Design review of a minibinder against a bacterial HNH nuclease domain protein

A lysine in a loop of the target, offering both a positive charge and a long greasy stem, marks this site on a bacterial HNH nuclease domain-containing protein. The starting design is a helical minibinder of 79 residues. Every structure and binding outcome here is predicted, and none is measured.

Target sequence: MVRYGSPQTVLPRLGQGSFRVMVTDAYQRRCAVTQERTLPALEASHIKPYSDNGPHKIENGILLRSDIHRLFDNGYVTITTDLTFEVSNRIKEEFENGRDYYALNGRRILVPRNSIFRPSPEFITWHNENKYLG

Starting binder: SEVAEKLQKVAKKVMKFDGPLMIAANLVVIYVVKYMDGEMSKDEVIKELEAYKKEAEKNGNKKFVSLIEQFLKIIRASN

The two are predicted to dock like this:
């Protein structure tokens, strides 16, 4: 390791920091919506996708269970600027299912303790307006 | 606290870095936040920030150096 830190701060080496590692640490290794702790089942999601000029910044990241991450990227779920989880009516309309996802609707999400790492309203608004199906 | 508030203001500026410095800037802020949260000691965070400052000086990144110096000034003055 090039940088020395405490044993509790297993951070990447300088030049090896990645979006996944930083977002995972910021969200305390838990899904923001379900608080799932099984790390292999979690993904660091861009709120505004990189392909749409979303930056590799922690405030453009959210740690999500893989199924929720896929729904988020496809617009079937979103987060609000009040930091709550929202589920689209399109799941029921298109798939006649979604009971477990609708049970999470309206839940306040887990966010990083320090506000500087929390989802930025700019990126949330982008997702609400450009991805979320309503 | 006043110290945490000052550190937070500098951190907002550092988090605006893009391009090649973005990862280093994020890591510097992560270390400062861990100090504010009591997860790193004063001596530990100073050591890490000095290492980032030295690398930034070597690479000629004057604005980044200046912001790291602001962090160090605040932290060194804190108890």
């Amino acid at each position: 390791m090039v940088r020395y830190g405490s044993p509790q701060t297993v951070l990447p080496r300088l030049g090896q920091g990645s979006f996944r590692v930083m977002v995972t640490d910021a969200y305390q290794r838990r899904c923001a919506v379900t608080q799932e702790r099984t790390l292999p089942a979690l993904e660091a999601s861009h709120i505004k996708p990189y392909s749409d000029n979303g930056p590799h910044k922690i405030e453009n990241g959210i740690l999500l269970r893989s199924d929720i991450h896929r729904l988020f990227d496809n617009g079937y779920v979103t987060i609000t600027t009040d930091l709550t989880f929202e589920v689209s009516n399109r799941i029921k309309e298109e798939f006649e299912n979604g009971r477990d996802y609708y049970a999470l609707n309206g839940r306040r999400i887990l966010v990083p303790r320090n506000s500087i790492f929390r989802p930025s309203p700019e990126f949330i608004t982008w997702h609400n307006e450009n991805k979320y199906l309503g | 606290s006043e110290v945490a508030e000052k550190l937070q203001k500098v951190a907002k500026k550092v988090m605006k870095f893009d391009g090649p410095l973005m990862i280093a800037a994020n890591l510097v802020v992560i270390y400062v936040v861990k100090y504010m949260d009591g997860e790193m000691s004063k001596d530990e965070v100073i050591k890490e920030l000095e290492a980032y400052k030295k690398e930034a000086e070597k690479n000629g990144n004057k604005k980044f150096v200046s912001l790291i110096e602001q962090f160090l000034k605040i932290i060194r003055a804190s108890n």

The lysine is target K57. It forms a salt bridge with binder D18, takes a hydrogen bond from the backbone of binder M15, and lies against binder M22. Nearby, target I116 and F117 form a hydrophobic patch covered by the binder's M15 and V29, with K12, I30 and V33 around them. Every swap is in the binder, and each variant is compared with the current lead, initially the starting design.

The first variant combines D18E, at the loop residue paired with target K57, and E48G, at a helix 3 residue that grazes target G5. Computed binding goes down, and the binder has no reliable placement. A longer acid may misalign the salt bridge, or glycine may loosen the helix.

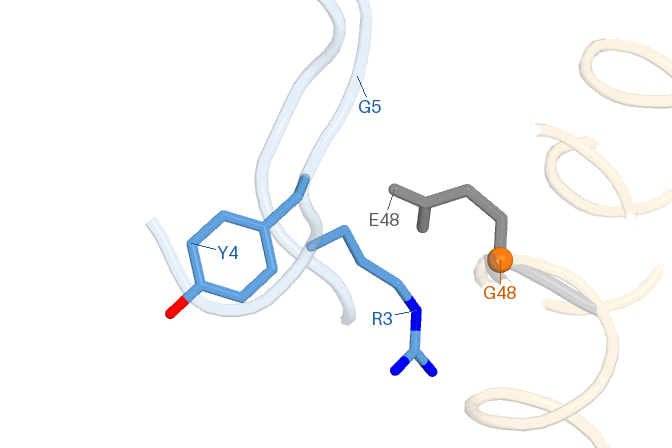
E48G near target R3, Y4 and G5, overlaid on the lead's pose, with the old side chain gray, the new one orange and target residues blue. Each close-up shows one of several predicted models, with close polar atoms joined by dashes; only those that persist from model to model count as bonds in the text.

V33L changes a helix 2 valine resting on target N114 and F117. The swap is expected to hurt, and the docking becomes uncertain. Leucine is just as hydrophobic, so its extra reach or different branching is the likely problem.

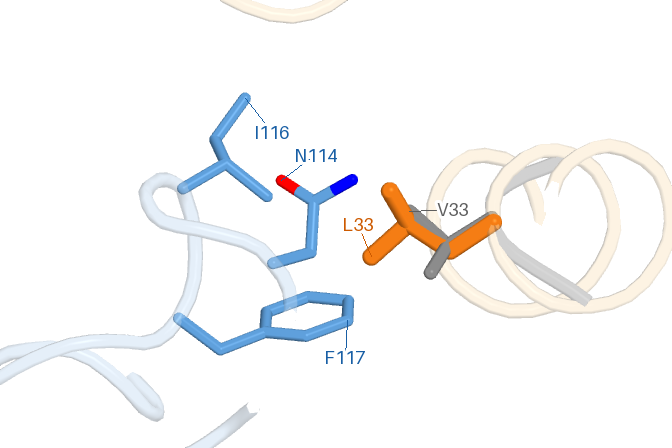
V33L overlaid on the lead's pose, with target N114, I116 and F117.

V29Y alters a residue lying on target I116 and F117, while E44T alters one with no lasting target contact. Computed binding falls, with no dependable pose. A tyrosine ring could crowd the space that valine fills, though the pairing leaves this unproven.

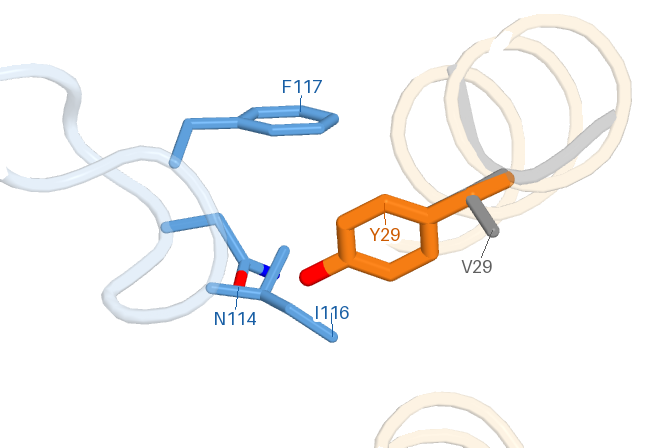
V29Y overlaid on the lead's pose, with target N114, I116 and F117.

E48L puts leucine in place of the glutamate that brushes target G5. This lowers computed binding and leaves the placement unresolved. So faint an original contact does not explain the loss.

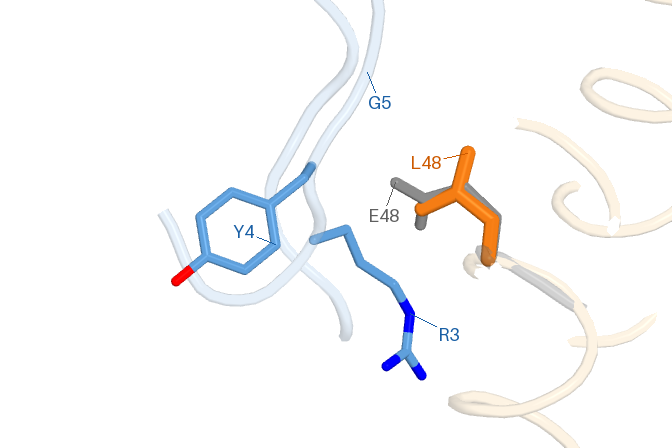
E48L overlaid on the lead's pose, with target R3, Y4 and G5.

In helix 1, A11E replaces an alanine just within reach of target I116. It is expected to hurt, and no clear complex emerges. A larger, charged side chain may fit poorly beside the hydrophobic patch.

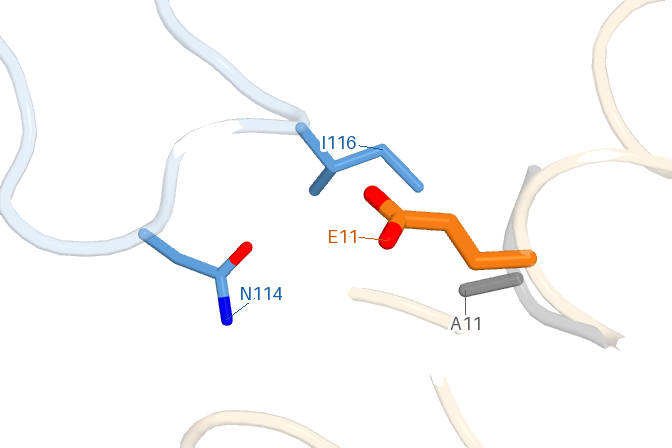
A11E overlaid on the lead's pose, with target N114 and I116.

F17R changes a loop residue that skims target K57, and I23Q changes a helix 2 residue with no steady contact. Computed binding goes up, and this variant becomes the current lead. The backbone of R17 hydrogen-bonds to target K57, while Q23 lightly meets target S18, F19, M22 and H56. Polar residues may suit this edge better than greasy ones, but neither swap can be credited alone.

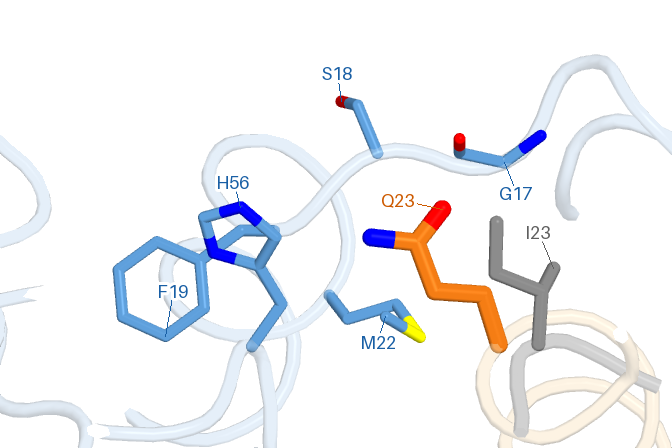
I23Q with target G17, S18, F19, M22 and H56.

A11Q returns to the alanine beside target I116, together with I30L at a residue nestled against target M22, I58 and F117. Computed binding drops sharply, and the pose is unreliable. Glutamine may be too large at position 11, or leucine the wrong shape for the hollow that isoleucine occupies.

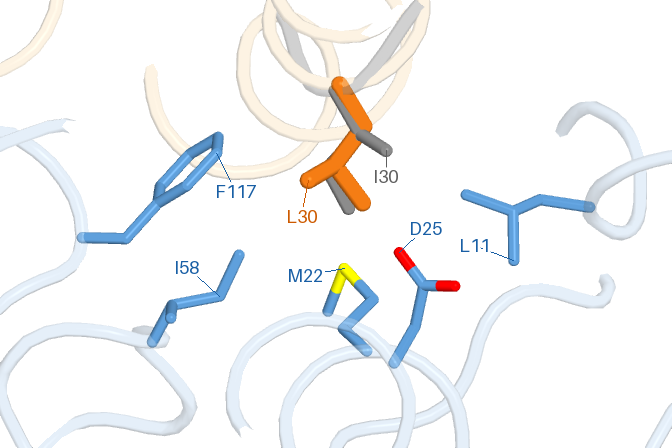
I30L overlaid on the lead's pose, with target L11, M22, D25, I58 and F117.

K12Y and K16F make two helix 1 lysines aromatic. K12 lies along target I116, and the backbone of K16 hydrogen-bonds to target K57. The pair is expected to hurt badly, and the model cannot settle on an arrangement. Rigid rings may fit less easily here than flexible lysines.

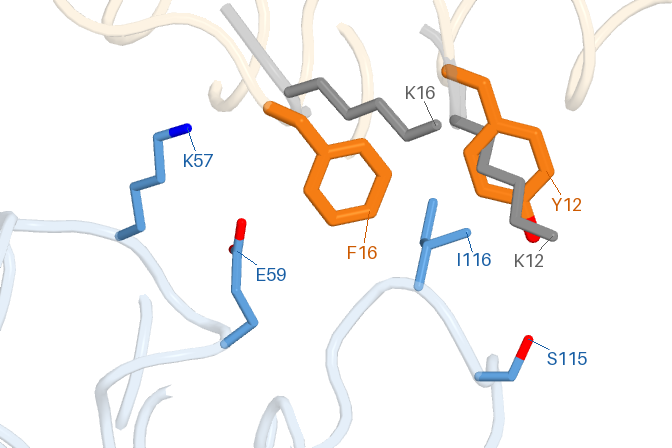
K12Y and K16F overlaid on the lead's pose, with target K57, E59, S115 and I116.

The next variant again uses K12Y over target I116, now with E55V at a helix 3 position lacking steady contact. Computed binding falls steeply, without a trustworthy pose. The shared tyrosine is the natural suspect, although it is never tested alone.

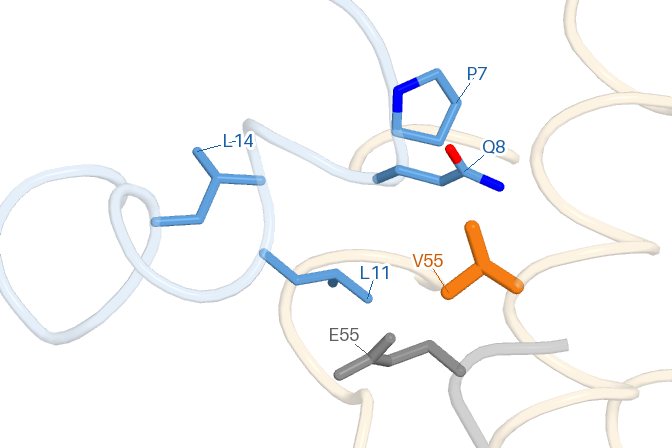
E55V with target P7, Q8, L11 and L14.

K13E reverses a charge that makes no regular target contact, and N26Q lengthens a helix 2 residue resting on target M22. Computed binding rises substantially, and both swaps enter the current lead. Q26 keeps the contact with target M22, adds one with K57, and hydrogen-bonds to the backbone of H56 and I58. Binder Q23 also settles against target G17 and bonds to its backbone. An extra methylene probably lets the amide at position 26 reach the target loop. E13 still makes no steady contact, though an indirect contribution remains possible.

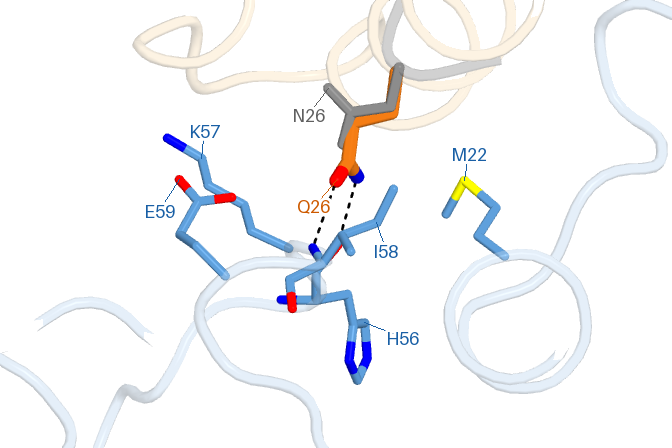
N26Q with target M22, H56, K57, I58 and E59.

Q8D shortens the residue hydrogen-bonded to target N114. It comes with Y52W, at a tyrosine that bonds to the backbone of target P12 and leans on R13 and L14. The result is a large drop in computed binding. The binder shifts, leaving D8 only grazing target N114 and I116 and placing W52 against P7, V10 and L11. Binder Q23 trades its bond to target G17 for one to H56, and binder L27 and I30 meet target Y4. The new packing apparently fails to repay the lost hydrogen bonds.

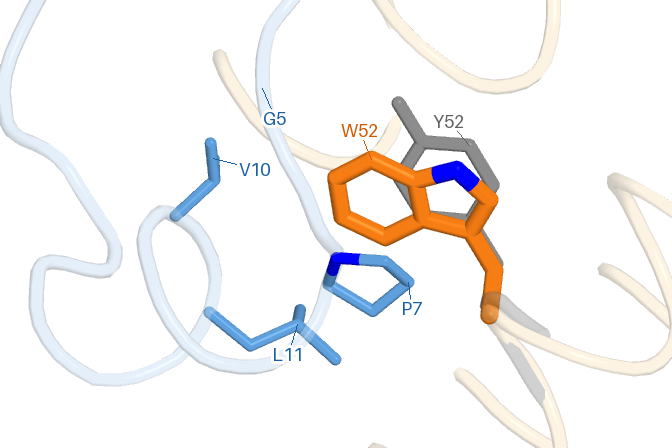
Y52W with target G5, P7, V10 and L11, the old binder overlaid on the new pose.

A11N places an amide at the alanine bordering target I116. It is expected to hurt greatly, and no credible docking remains. All three replacements tried here are larger and more polar than alanine, which suggests the position needs to stay small or nonpolar.

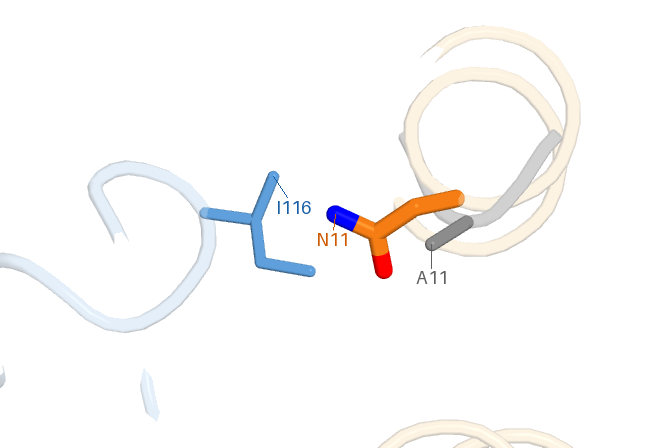
A11N overlaid on the lead's pose, with target I116.

Q26S shortens the glutamine bonded to the backbone of target H56 and I58, and A51E replaces an alanine that brushes target R13. Computed binding goes far down. In a shifted pose, S26 keeps only the contact with target M22, E51 finds no steady partner, and binder Q23 leaves target G17. Serine seems too short to reach the loop, consistent with the earlier asparagine, although A51E may share the blame.

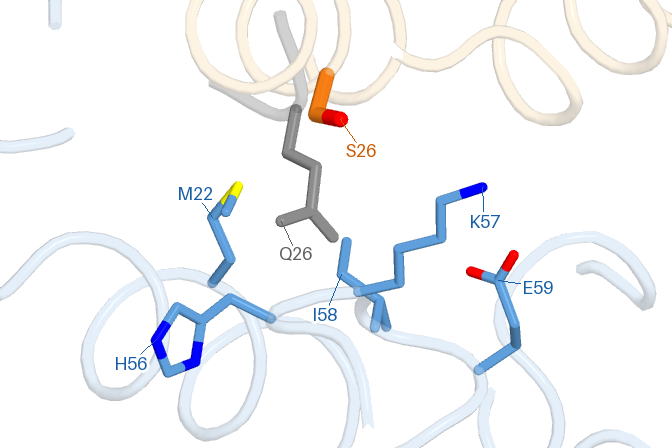
Q26S with target M22, H56, K57, I58 and E59.

Y31E changes a ring lying on target L11, while M36F changes a residue at the fringe of target N114. Together they are expected to hurt considerably. E31 has no lasting contact, F36 still only skims target N114, and binder Q23 loses its bond to target G17. Replacing hydrophobic cover for a leucine with a charge is a plausible cause.

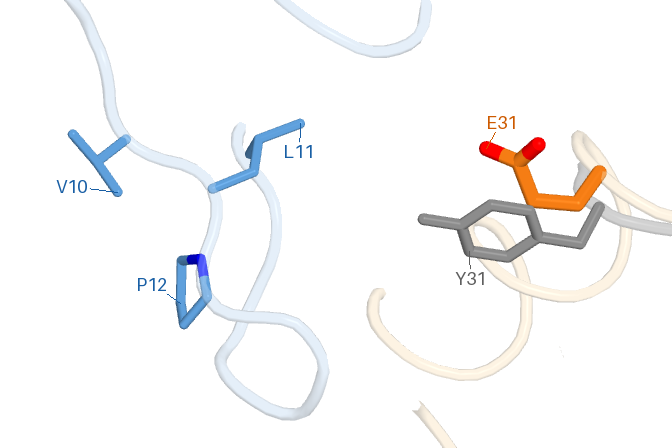
Y31E with target V10, L11 and P12.

D18N neutralizes the partner of target K57, and E48L removes a glutamate that in this lead forms a salt bridge with target R13. Computed binding is essentially unchanged, so the current lead stays. N18 hydrogen-bonds to target K57, L48 rests on L11, and binder E55 meets R13. Binder Q23 and L27 lose packing on target G17 and M22, respectively. Gains and losses may cancel. Since E48L alone lowered computed binding earlier, its effect seems to depend on the surrounding design.

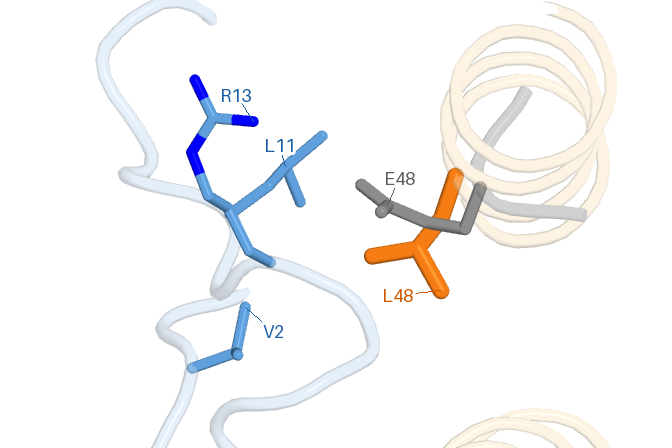
E48L with target V2, L11 and R13.

A24S and D37R alter helix 2 residues that only just reach target L14 and R113, respectively. Computed binding goes down heavily, and the binder's position becomes uncertain. Arginine could repel target R113, or serine could weaken the helix, but such light contacts do not settle the cause.

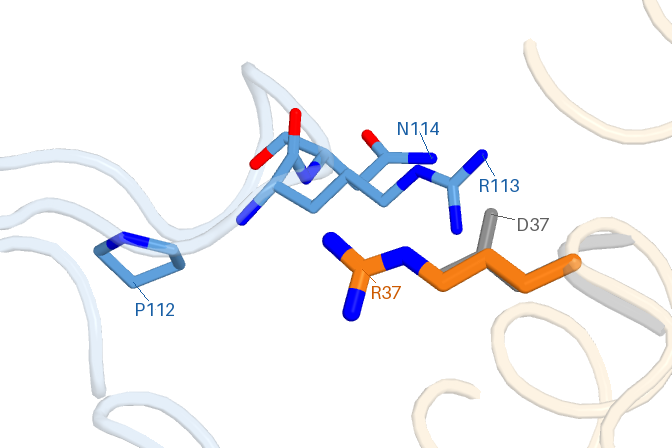
D37R overlaid on the lead's pose, with target P112, R113 and N114.

Y31F removes the hydroxyl from the ring on target L11. Computed binding holds about level, and the swap is not carried forward. F31 keeps the same contact, suggesting that the ring does the work and the hydroxyl is dispensable.

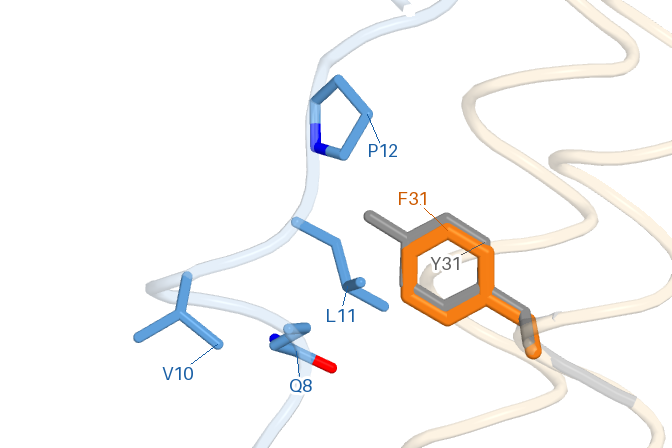
Y31F with target Q8, V10, L11 and P12.

Y52H puts a smaller ring in place of the tyrosine that bonds to the backbone of target P12 and touches R13 and L14. The swap is expected to help, and it joins the current lead. H52 has no steady target contact, while binder Q26 gains packing on target I58 and binder L27 loses it on target M22. The smaller residue may let the binder seat better at the loop, but the contacts do not clearly explain the gain.

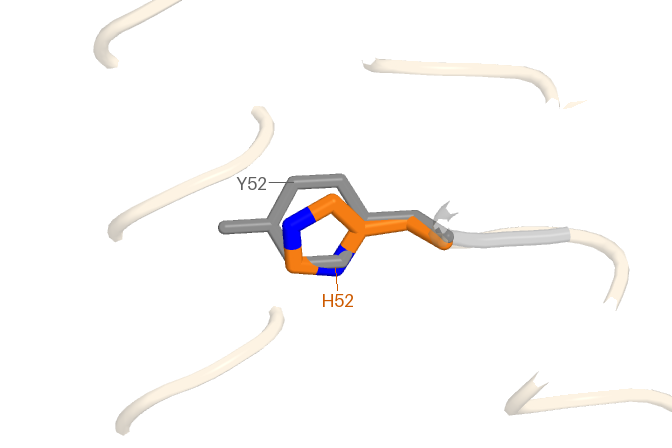
Y52H, with the old binder overlaid on the new pose and no target residue close enough to draw.

Q8A removes the amide bonded to target N114, and M22F replaces the binder methionine lying on target H56 and K57. Computed binding declines sharply. The pose moves, with A8 merely brushing target I116 and F22 making no steady contact. Either lost contact could be responsible, though both variants that replace Q8 give up its hydrogen bond and shift the binder.

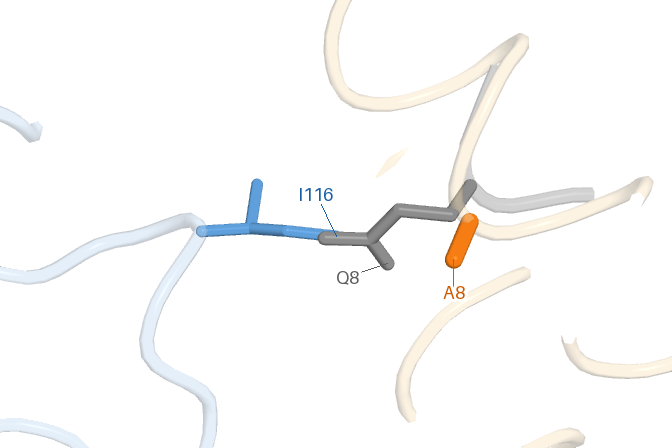
Q8A with target I116, the old binder overlaid on the new pose.

The best design overall carries K13E, F17R, I23Q, N26Q and Y52H. Its computed binding is far above that of the start, and its interface is predicted with confidence.

Final binder: SEVAEKLQKVAKEVMKRDGPLMQAAQLVVIYVVKYMDGEMSKDEVIKELEAHKKEAEKNGNKKFVSLIEQFLKIIRASN

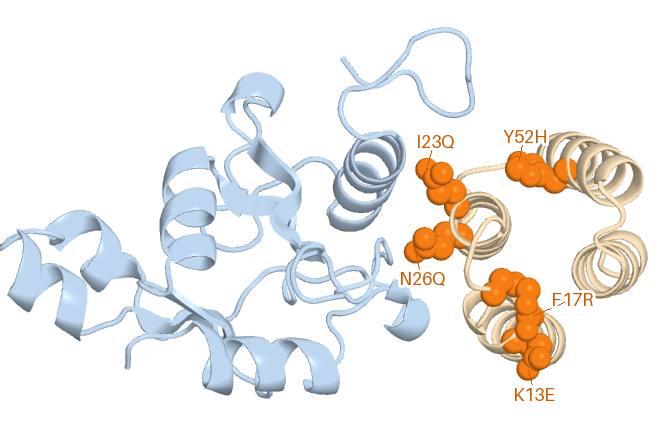
The final complex, with the target pale blue, the binder pale orange and side chains that differ from the start shown as orange spheres.

The predictions favor a binder that holds both the target's H56 to I58 loop and its I116 and F117 patch. At the loop, they favor glutamine at binder position 26, long enough to hydrogen-bond to the target backbone. Binder M22 lies alongside, the backbone of M15 bonds to target K57, and D18 supplies a short acidic partner, with asparagine tolerated in one paired variant. Over the patch, they favor the aliphatic binder residues M15, V29, I30 and V33 at their present sizes, with flexible K12 and small A11 beside them. At the edges, the best design keeps binder Q8 bonded to target N114 and binder K34 paired with target D25. Tyrosine or phenylalanine suits binder position 31, and histidine is preferred to tyrosine at 52.

The clearest things to avoid, because single swaps lower computed binding, are larger polar residues at binder position 11 and leucine at 33. Paired swaps also argue, less firmly, against aromatics at 12, 22 and 29, a short side chain at 26, an acid at 31, arginine at 37, and losing the amide at 8.